The starting design was a nanobody modelled against the peptidase C39 domain of LktB, the leukotoxin translocation ATP-binding protein of Mannheimia glucosida. It lay across a set of strands and a neighboring helix, with CDR2 supplying much of the contact and CDR1, CDR3 and the framework adding the rest. All structures and binding effects described here are predictions, not experimental findings.

Target sequence: MEANHQRNDLGLVALTMLAQYHNISLNPEEIKHKFDLDGNGLSLTSWLLAAKSLALKAKHIKKEISRLHLVNLPALVWQDNGKHFLLVKVDTDNNRYLTYNLEQDAPQILSQDEFEACYQGQLILV

Starting nanobody: DVQLQASGGGSVQAGGSLRLSCVASQNILNIYVMGWYRQVPGSQRERVALIYDDFLIYAGSVEGRFTISRDNAKNSIYLQMNNLKPEDSAVYYCRADVDREYWGQGTQVTVSS

The two are predicted to dock like this:
């Protein structure tokens, strides 16, 4: 079976992982059918509605980097270009950002400069 | 640098169990993330399980059957694999993330029907 040639919907991947963290199983095909109405992946609005349908309390916020250590994590870092990632933990002692790269399906530990270069200021809290 | 030594692979019939171990060369309290990936020939490595302190991530295909754990005193993580299926056959790799990712040598798991 060959890998999909098109980019996966990283929002749906994130929802699946965050739901699992909150002990909620979901069927990704069912979520896609109900909420990905145009086939281009979950919009921000559709993501929030999908989360609500799973009884996940999700809130989209804007938050500056200096305050991320105060936020309940893990959270979804929402990116306007669709390259979302998870922020799992902030290590303030070492200025490291413990992220999960949804596209590569792998941990990614970012320095302060690396995180500043990609963070656009938007989170979805769950 | 982190050196990782994986062990515990072997052959087992479907429905059986195996426990993989991975020993780190340094104190695992100083490692941000540890876990297991697996690879079959001709495919990319795929995530099996990861542990970020209290955040555990499992592949959907192994959820409920596999359990990742760690033993700080032995600088080790484990993967308890229950109810094994032929599609679980792969080389399993231990991974650790500090400043970058580090990989152990793989251990073969073979599950026969």
């Amino acid at each position: 079976m060959e890998a999909n040639h098109q980019r996966n919907d990283l929002g749906l991947v994130a929802l699946t992982m965050l739901a699992q963290y909150h002990n909620i199983s979901l069927n990704p095909e069912e979520i896609k059918h109900k909420f990905d109405l145009d086939g281009n992946g979950l919009s921000l609005t559709s993501w929030l509605l999908a989360a609500k349908s799973l009884a996940l309390k999700a809130k989209h916020i804007k938050k500056e980097i200096s305050r991320l250590h105060l936020v309940n994590l893990p959270a979804l870092v929402w990116q306007d270009n669709g390259k979302h990632f998870l922020l799992v933990k902030v290590d303030t002692d070492n200025n490291r950002y413990l992220t999960y790269n949804l596209e590569q399906d792998a941990p990614q530990i970012l320095s302060q400069d690396e995180f500043e270069a990609c963070y656009q200021g938007q989170l979805i809290l769950v | 640098d982190v050196q990782l030594q994986a062990s515990g692979g072997g052959s087992v019939q479907a429905g059986g169990s195996l426990r993989l171990s991975c020993v780190a060369s340094q104190n695992i309290l100083n490692i941000y993330v540890m876990g297991w990936y697996r690879q079959v020939p001709g495919s990319q490595r795929e995530r099996v399980a990861l542990i970020y302190d209290d955040f555990l991530i499992y592949a959907g295909s192994v959820e409920g059957r596999f359990t990742i754990s760690r033993d700080n005193a032995k600088n080790s993580i484990y993967l308890q694999m229950n109810n094994l299926k032929p599609e679980d056959s792969a080389v399993y790799y231990c991974r650790a993330d500090v400043d970058r990712e580090y990989w152990g040598q793989g251990t073969q798991v073979t599950v026969s029907s």

Residues are numbered sequentially along each chain, not by an antibody scheme. The binder's Tyr52, Phe55 and Ile57 covered a largely hydrophobic target surface that included Met17, Val88, Leu98 and Tyr100. Nearby, the binder's framework residue Arg47 formed a salt bridge with target Asp105 and a hydrogen bond with target Tyr100.

## Design 1: Y32G and V33T

Both mutations lay in CDR1. Tyr32 had hydrogen-bonded to target Asp91 and rested against Arg96, Leu98 and Ile109, while Val33 had touched target Pro107. Relative to the starting design, predicted affinity fell. Gly32 made no lasting contact and Thr33 only grazed Pro107. New backbone hydrogen bonds from the binder's Asn30 and Ile31 apparently did not repay the lost packing.

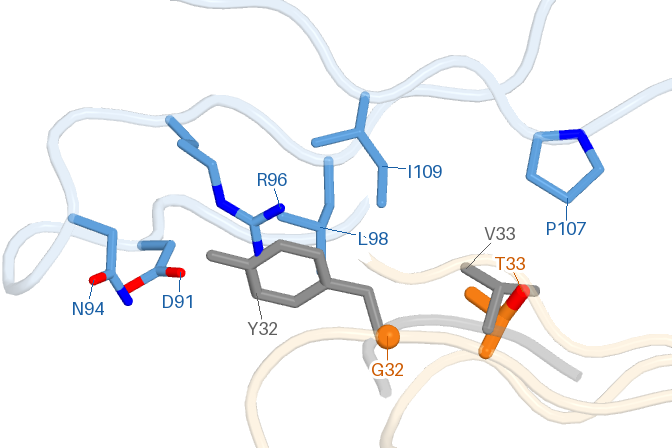
Y32G and V33T near target Asp91, Arg96, Leu98 and Pro107, with old side chains gray, new ones orange and target residues blue. Only one of the repeated predictions is pictured each time, with dashes for its possible hydrogen bonds; only those that persist from model to model count as bonds in the text.

## Design 2: Y32I and L56T

Tyr32 was replaced again, together with Leu56 in CDR2, which had only brushed target Gln20. The model indicated a much weaker interface. Ile32 kept the target's Arg96, Leu98 and Ile109 but lost Asp91, and Thr56 had no stable partner. A purely hydrocarbon side chain may suit this partly charged patch poorly, although either mutation could have contributed.

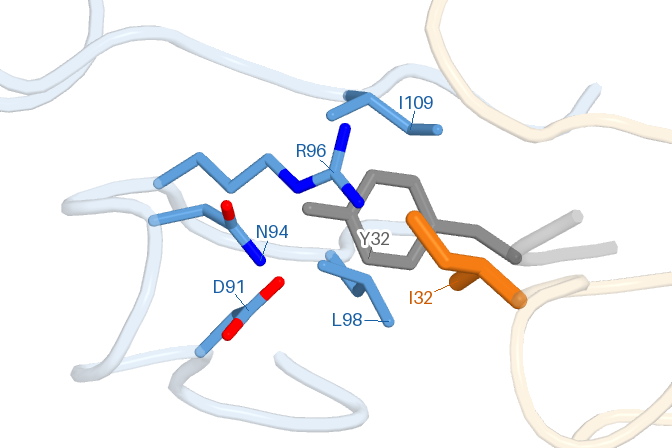
Y32I beside target Asp91, Arg96, Leu98 and Ile109.

## Design 3: Y32M and Y58R

This design gave up the contacts of Tyr32 and also changed Tyr58, a CDR2 residue lightly touching target Gln20. Predicted binding deteriorated sharply. Met32 reached only target Leu98, and although Arg58 made a backbone hydrogen bond to Gln20, the binder's Tyr52 lost its bond to target Thr99. Thinner coverage of the strands was a plausible cause.

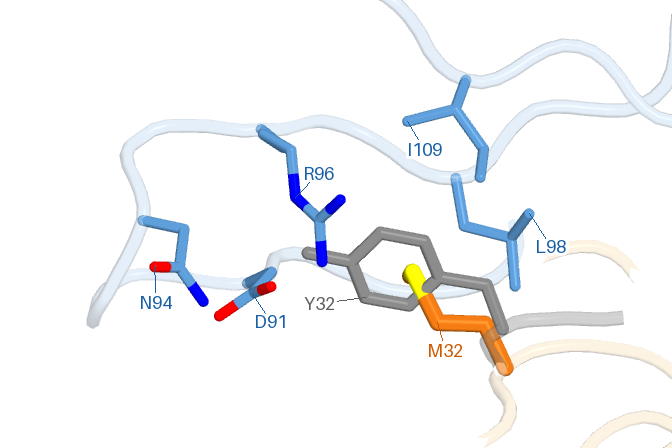
Y32M beside target Asp91, Arg96 and Leu98.

## Design 4: Y32W

Tryptophan alone replaced Tyr32, the hydrogen-bond partner of target Asp91. The nanobody was predicted to bind far worse. Trp32 touched the same four target residues without making that bond, and the binder's Tyr37 and Arg95 lost hydrogen bonds to the target backbone. The larger ring may have disturbed the seating of the whole binder.

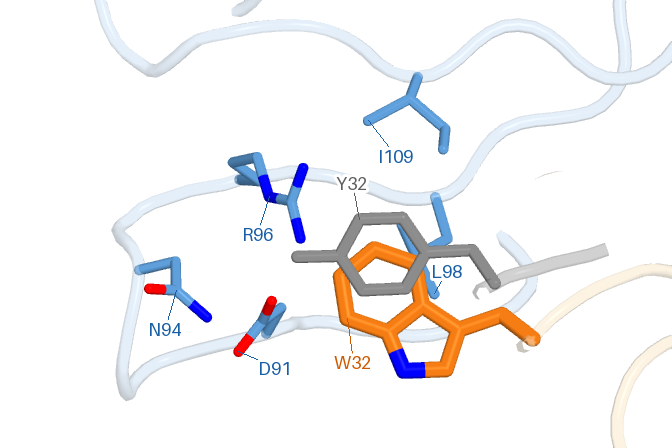
Y32W among target Asp91, Arg96, Leu98 and Ile109.

## Design 5: F55M

Phe55 in CDR2 had sat against the target's Tyr21, Pro74, Leu86 and Val88. Exchanging it for methionine brought a computed gain in binding. Met55 retained all four partners and added target Met17, probably because a long, flexible chain could follow this hydrophobic surface more closely than a rigid ring.

Elsewhere, the binder's Arg47 gained a hydrogen bond to the backbone of target Asp105. Its Tyr32 gave up the bond to Asp91 and settled against target Lys89 and Leu98, so that bond was evidently dispensable. F55M was carried forward.

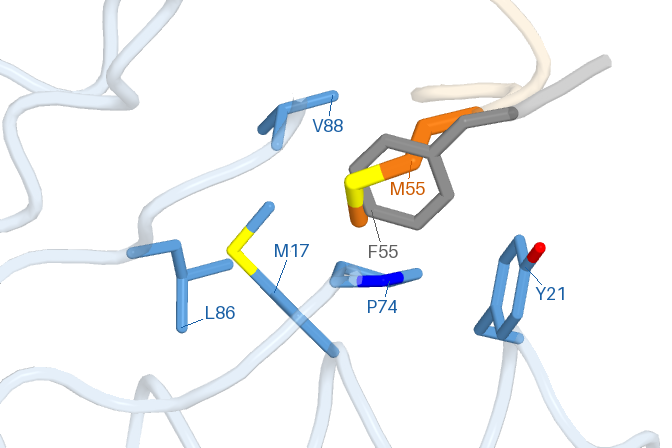
F55M among target Met17, Tyr21, Pro74, Leu86 and Val88.

## Design 6: L50R and D53T

In the best design so far, the CDR2 residues Leu50 and Asp53 touched target Pro107 and Lys89, respectively. With both mutated, modelled binding appeared diminished. Thr53 met target Val88 and Lys89. Arg50 formed a salt bridge with target Asp105 and a hydrogen bond with Tyr100, but the binder's Arg47 lost its own bond to Tyr100. The larger newcomer may have displaced an interaction that was already well arranged.

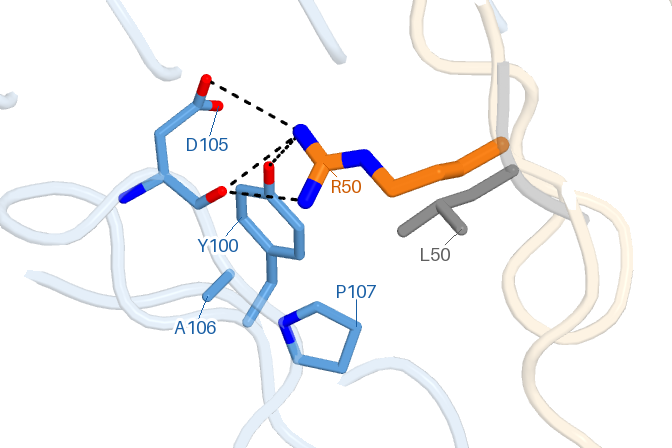
L50R near target Tyr100, Asp105 and Pro107.

## Design 7: M55V

Valine replaced Met55, which had spanned the target surface from Met17 to Val88. Against the best design so far, predicted affinity dropped steeply. Val55 still met target Tyr21, Pro74 and Val88 but missed Met17 and Leu86. Hydrophobic character alone seemed insufficient here without the length to reach those residues.

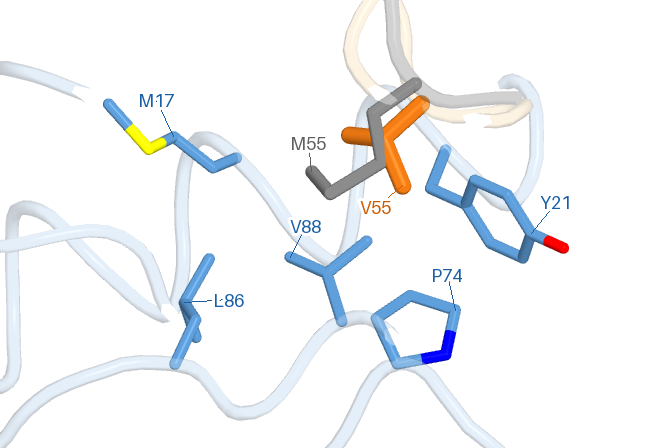
M55V among target Met17, Tyr21, Pro74, Leu86 and Val88.

## Design 8: Y32F and Y52A

Tyr32 had touched target Lys89 and Leu98. Tyr52 in CDR2 had lain across the target's Val88, Leu98, Thr99, Tyr100 and Pro107, hydrogen-bonding to the Thr99 backbone. In the model, the two mutations weakened the interface. Phe32 met target Lys89 and Asp91, while Ala52 scarcely reached Val88 and Leu98. Removal of the central ring was the likelier cause, though it was not tested alone.

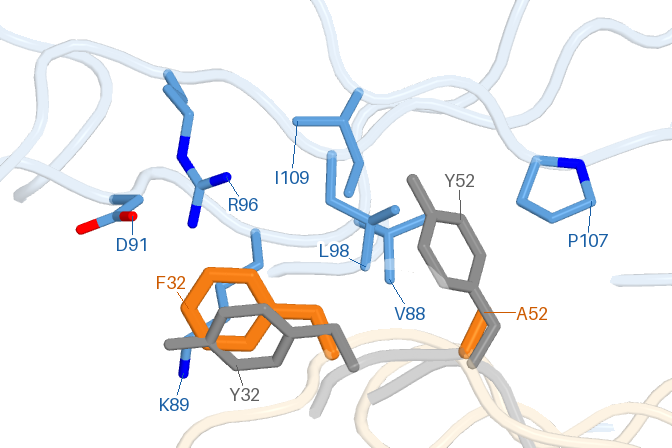
Y52A and Y32F near target Val88, Lys89, Asp91, Leu98 and Pro107.

## Design 9: L50Y

Leu50, which rested on target Pro107, became tyrosine. Binding was predicted to deteriorate. Tyr50 preserved that contact and hydrogen-bonded to target Tyr100, but the binder's Arg47 again lost its bond there. As with arginine, a larger side chain seemed to trade one interaction for another.

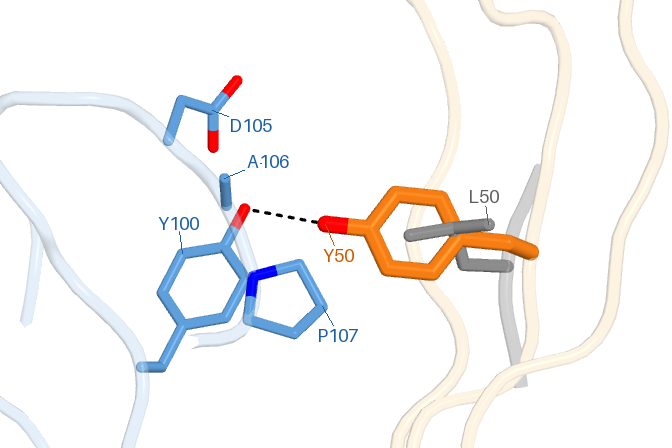
L50Y near target Tyr100, Asp105 and Pro107.

## Design 10: L50F and I57P

Leu50 was changed along with Ile57, a CDR2 residue that had bridged target Met17 and Tyr100. The resulting nanobody was expected to bind much worse. Phe50 found no consistent partner, Pro57 kept only Tyr100, and the binder's Glu63 lost its hydrogen bond to target Gln20. Both positions lost packing, and proline may also have strained the backbone.

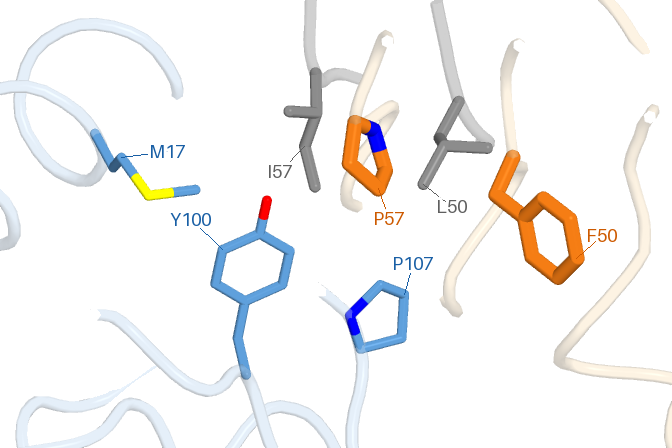
I57P and L50F near target Met17, Tyr100 and Pro107.

## Design 11: Y32D

Aspartate replaced Tyr32 where it met target Lys89 and Leu98. The computed binding was about the same, and the mutation was not retained. Asp32 formed a salt bridge with target Arg96 and touched Leu98 and Ile109. The charge pair may have compensated for the missing ring, suggesting that this site could be satisfied in more than one way.

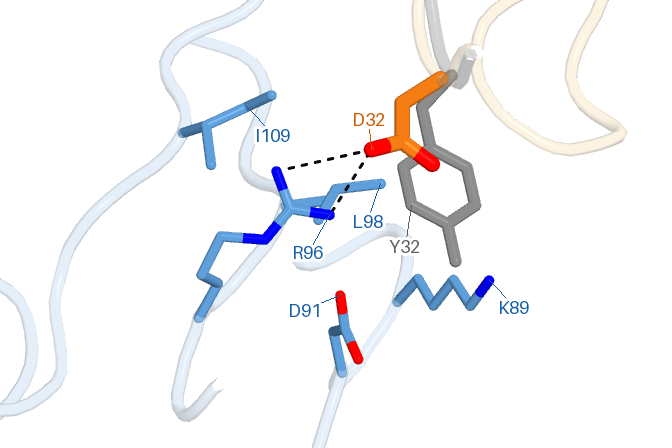
Y32D near target Lys89, Arg96, Leu98 and Ile109.

## Design 12: V33I and D53S

Val33 in CDR1 had rested on target Pro107, and Asp53 in CDR2 on target Lys89. With the two mutations, predicted binding appeared enhanced. Ile33 still met Pro107, while Ser53 only skimmed target Val88 and Lys89. The contacts did not explain the gain, and neither mutation could be credited separately. Both joined F55M in the best design so far.

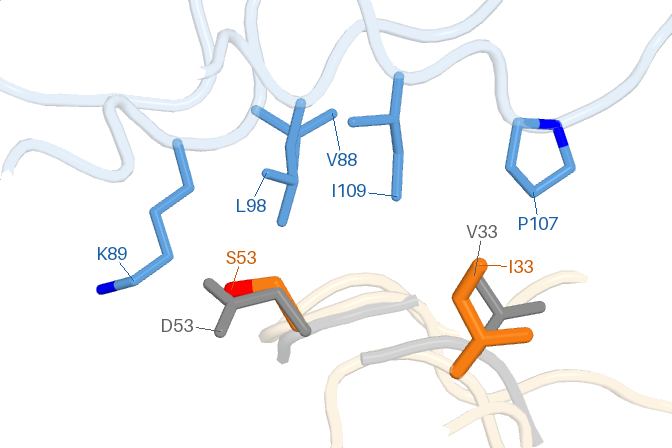
D53S and V33I near target Val88, Lys89 and Pro107.

## Design 13: Y52P and I57E

These mutations replaced the ring of Tyr52, spread over the target's strands, and the side chain of Ile57, set against target Met17 and Tyr100. Predicted affinity fell far below that of the best design so far. The model could not place the binder reliably, so no new contacts could be assigned. A constrained backbone and a charge facing a hydrophobic surface were both plausible liabilities.

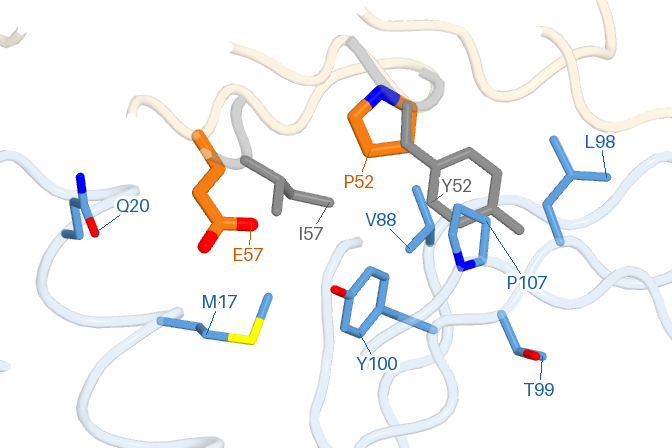
Y52P and I57E with target Met17, Val88, Leu98 and Tyr100.

## Design 14: Y32W

Tryptophan returned at position 32, where tyrosine now touched target Lys89 and Leu98. The modelled interface weakened, though less severely than with the earlier Y32W. Trp32 had the same partners as tyrosine, so the contacts left the loss unexplained.

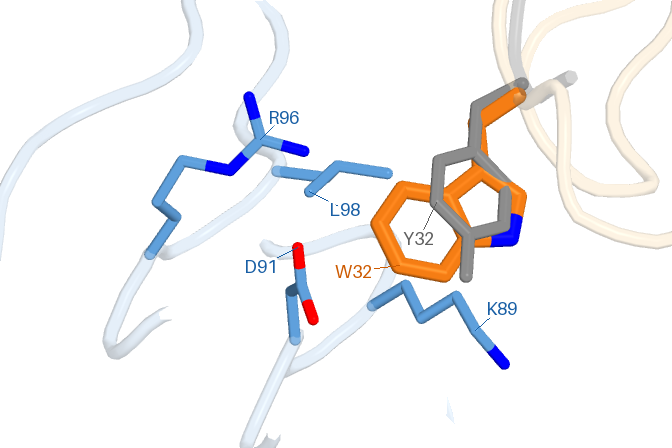
Y32W beside target Lys89, Asp91, Arg96 and Leu98.

## Design 15: I57F

Phenylalanine replaced Ile57 against target Met17 and Tyr100. Predicted binding declined. Phe57 kept both partners, but the binder's Met55 lost contact with Met17. Positions 55 and 57 shared this target residue, and a change of shape at one probably compromised the fit of the other.

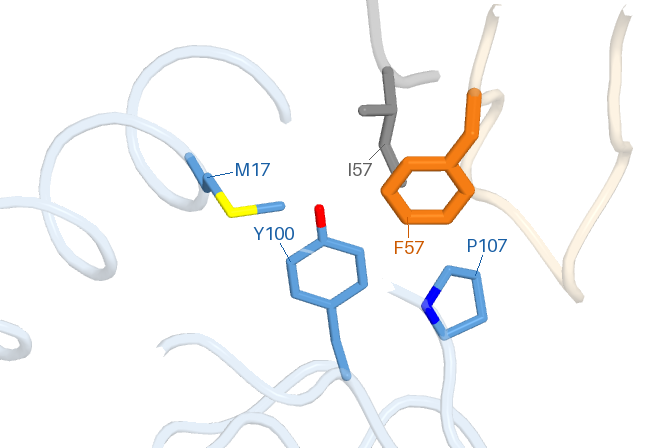
I57F near target Met17, Tyr100 and Pro107.

## Design 16: Y52E and I57L

Glutamate replaced the broadly contacting Tyr52, and leucine replaced Ile57 beside target Met17 and Tyr100. This variant was predicted to bind worse. Glu52 touched only target Val88 and Leu57 only Met17. The binder shifted, pulling its Met55 away from target Met17 and Pro74. Its Tyr32 regained the hydrogen bond to target Asp91, which apparently could not offset the loss of central packing.

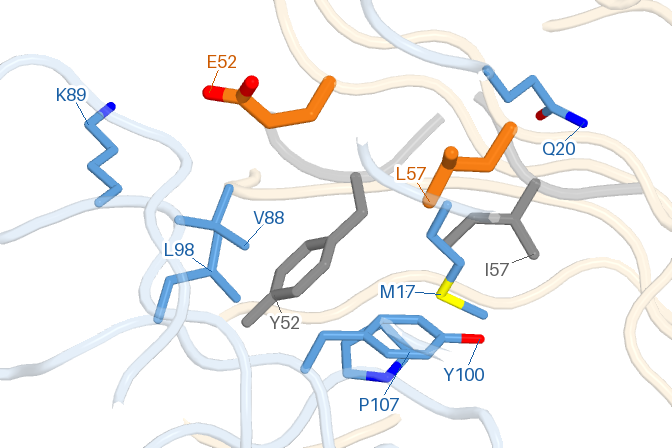
Y52E and I57L near target Met17, Val88, Leu98 and Tyr100.

## The resulting complex

Design 12, carrying V33I, D53S and F55M, was the best overall. It was predicted to bind far better than the starting design, and its interface was modelled with confidence.

Final nanobody: DVQLQASGGGSVQAGGSLRLSCVASQNILNIYIMGWYRQVPGSQRERVALIYSDMLIYAGSVEGRFTISRDNAKNSIYLQMNNLKPEDSAVYYCRADVDREYWGQGTQVTVSS

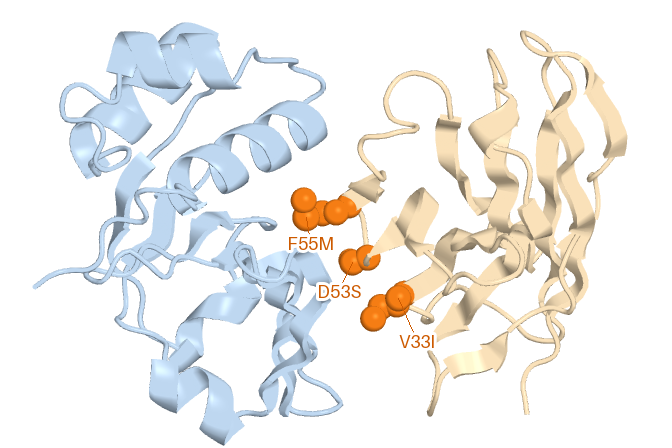
The whole final complex, with the target pale blue, the binder pale orange and the side chains that differ from the start as orange spheres.

The predictions favored a binder that covered the target's hydrophobic surface with closely fitted CDR2 side chains. Position 55 was best served by a long, flexible methionine reaching from target Met17 to Leu86 and Val88, and position 57 by isoleucine against Met17 and Tyr100. Tyrosine at 52 supplied broad packing and a hydrogen bond to the target backbone. Every design that replaced it fared worse, although each carried a second mutation.

Around this core, the model preferred leucine at 50, with the binder's Arg47 engaging target Tyr100 and Asp105, and it favored Ile33 and Ser53 as a pair. Position 32 accepted tyrosine or aspartate beside the target's charged residues. The predictions argued against tryptophan at 32, larger side chains at 50, a short one at 55 and phenylalanine at 57, and against added hydrogen bonds that came at the expense of existing ones.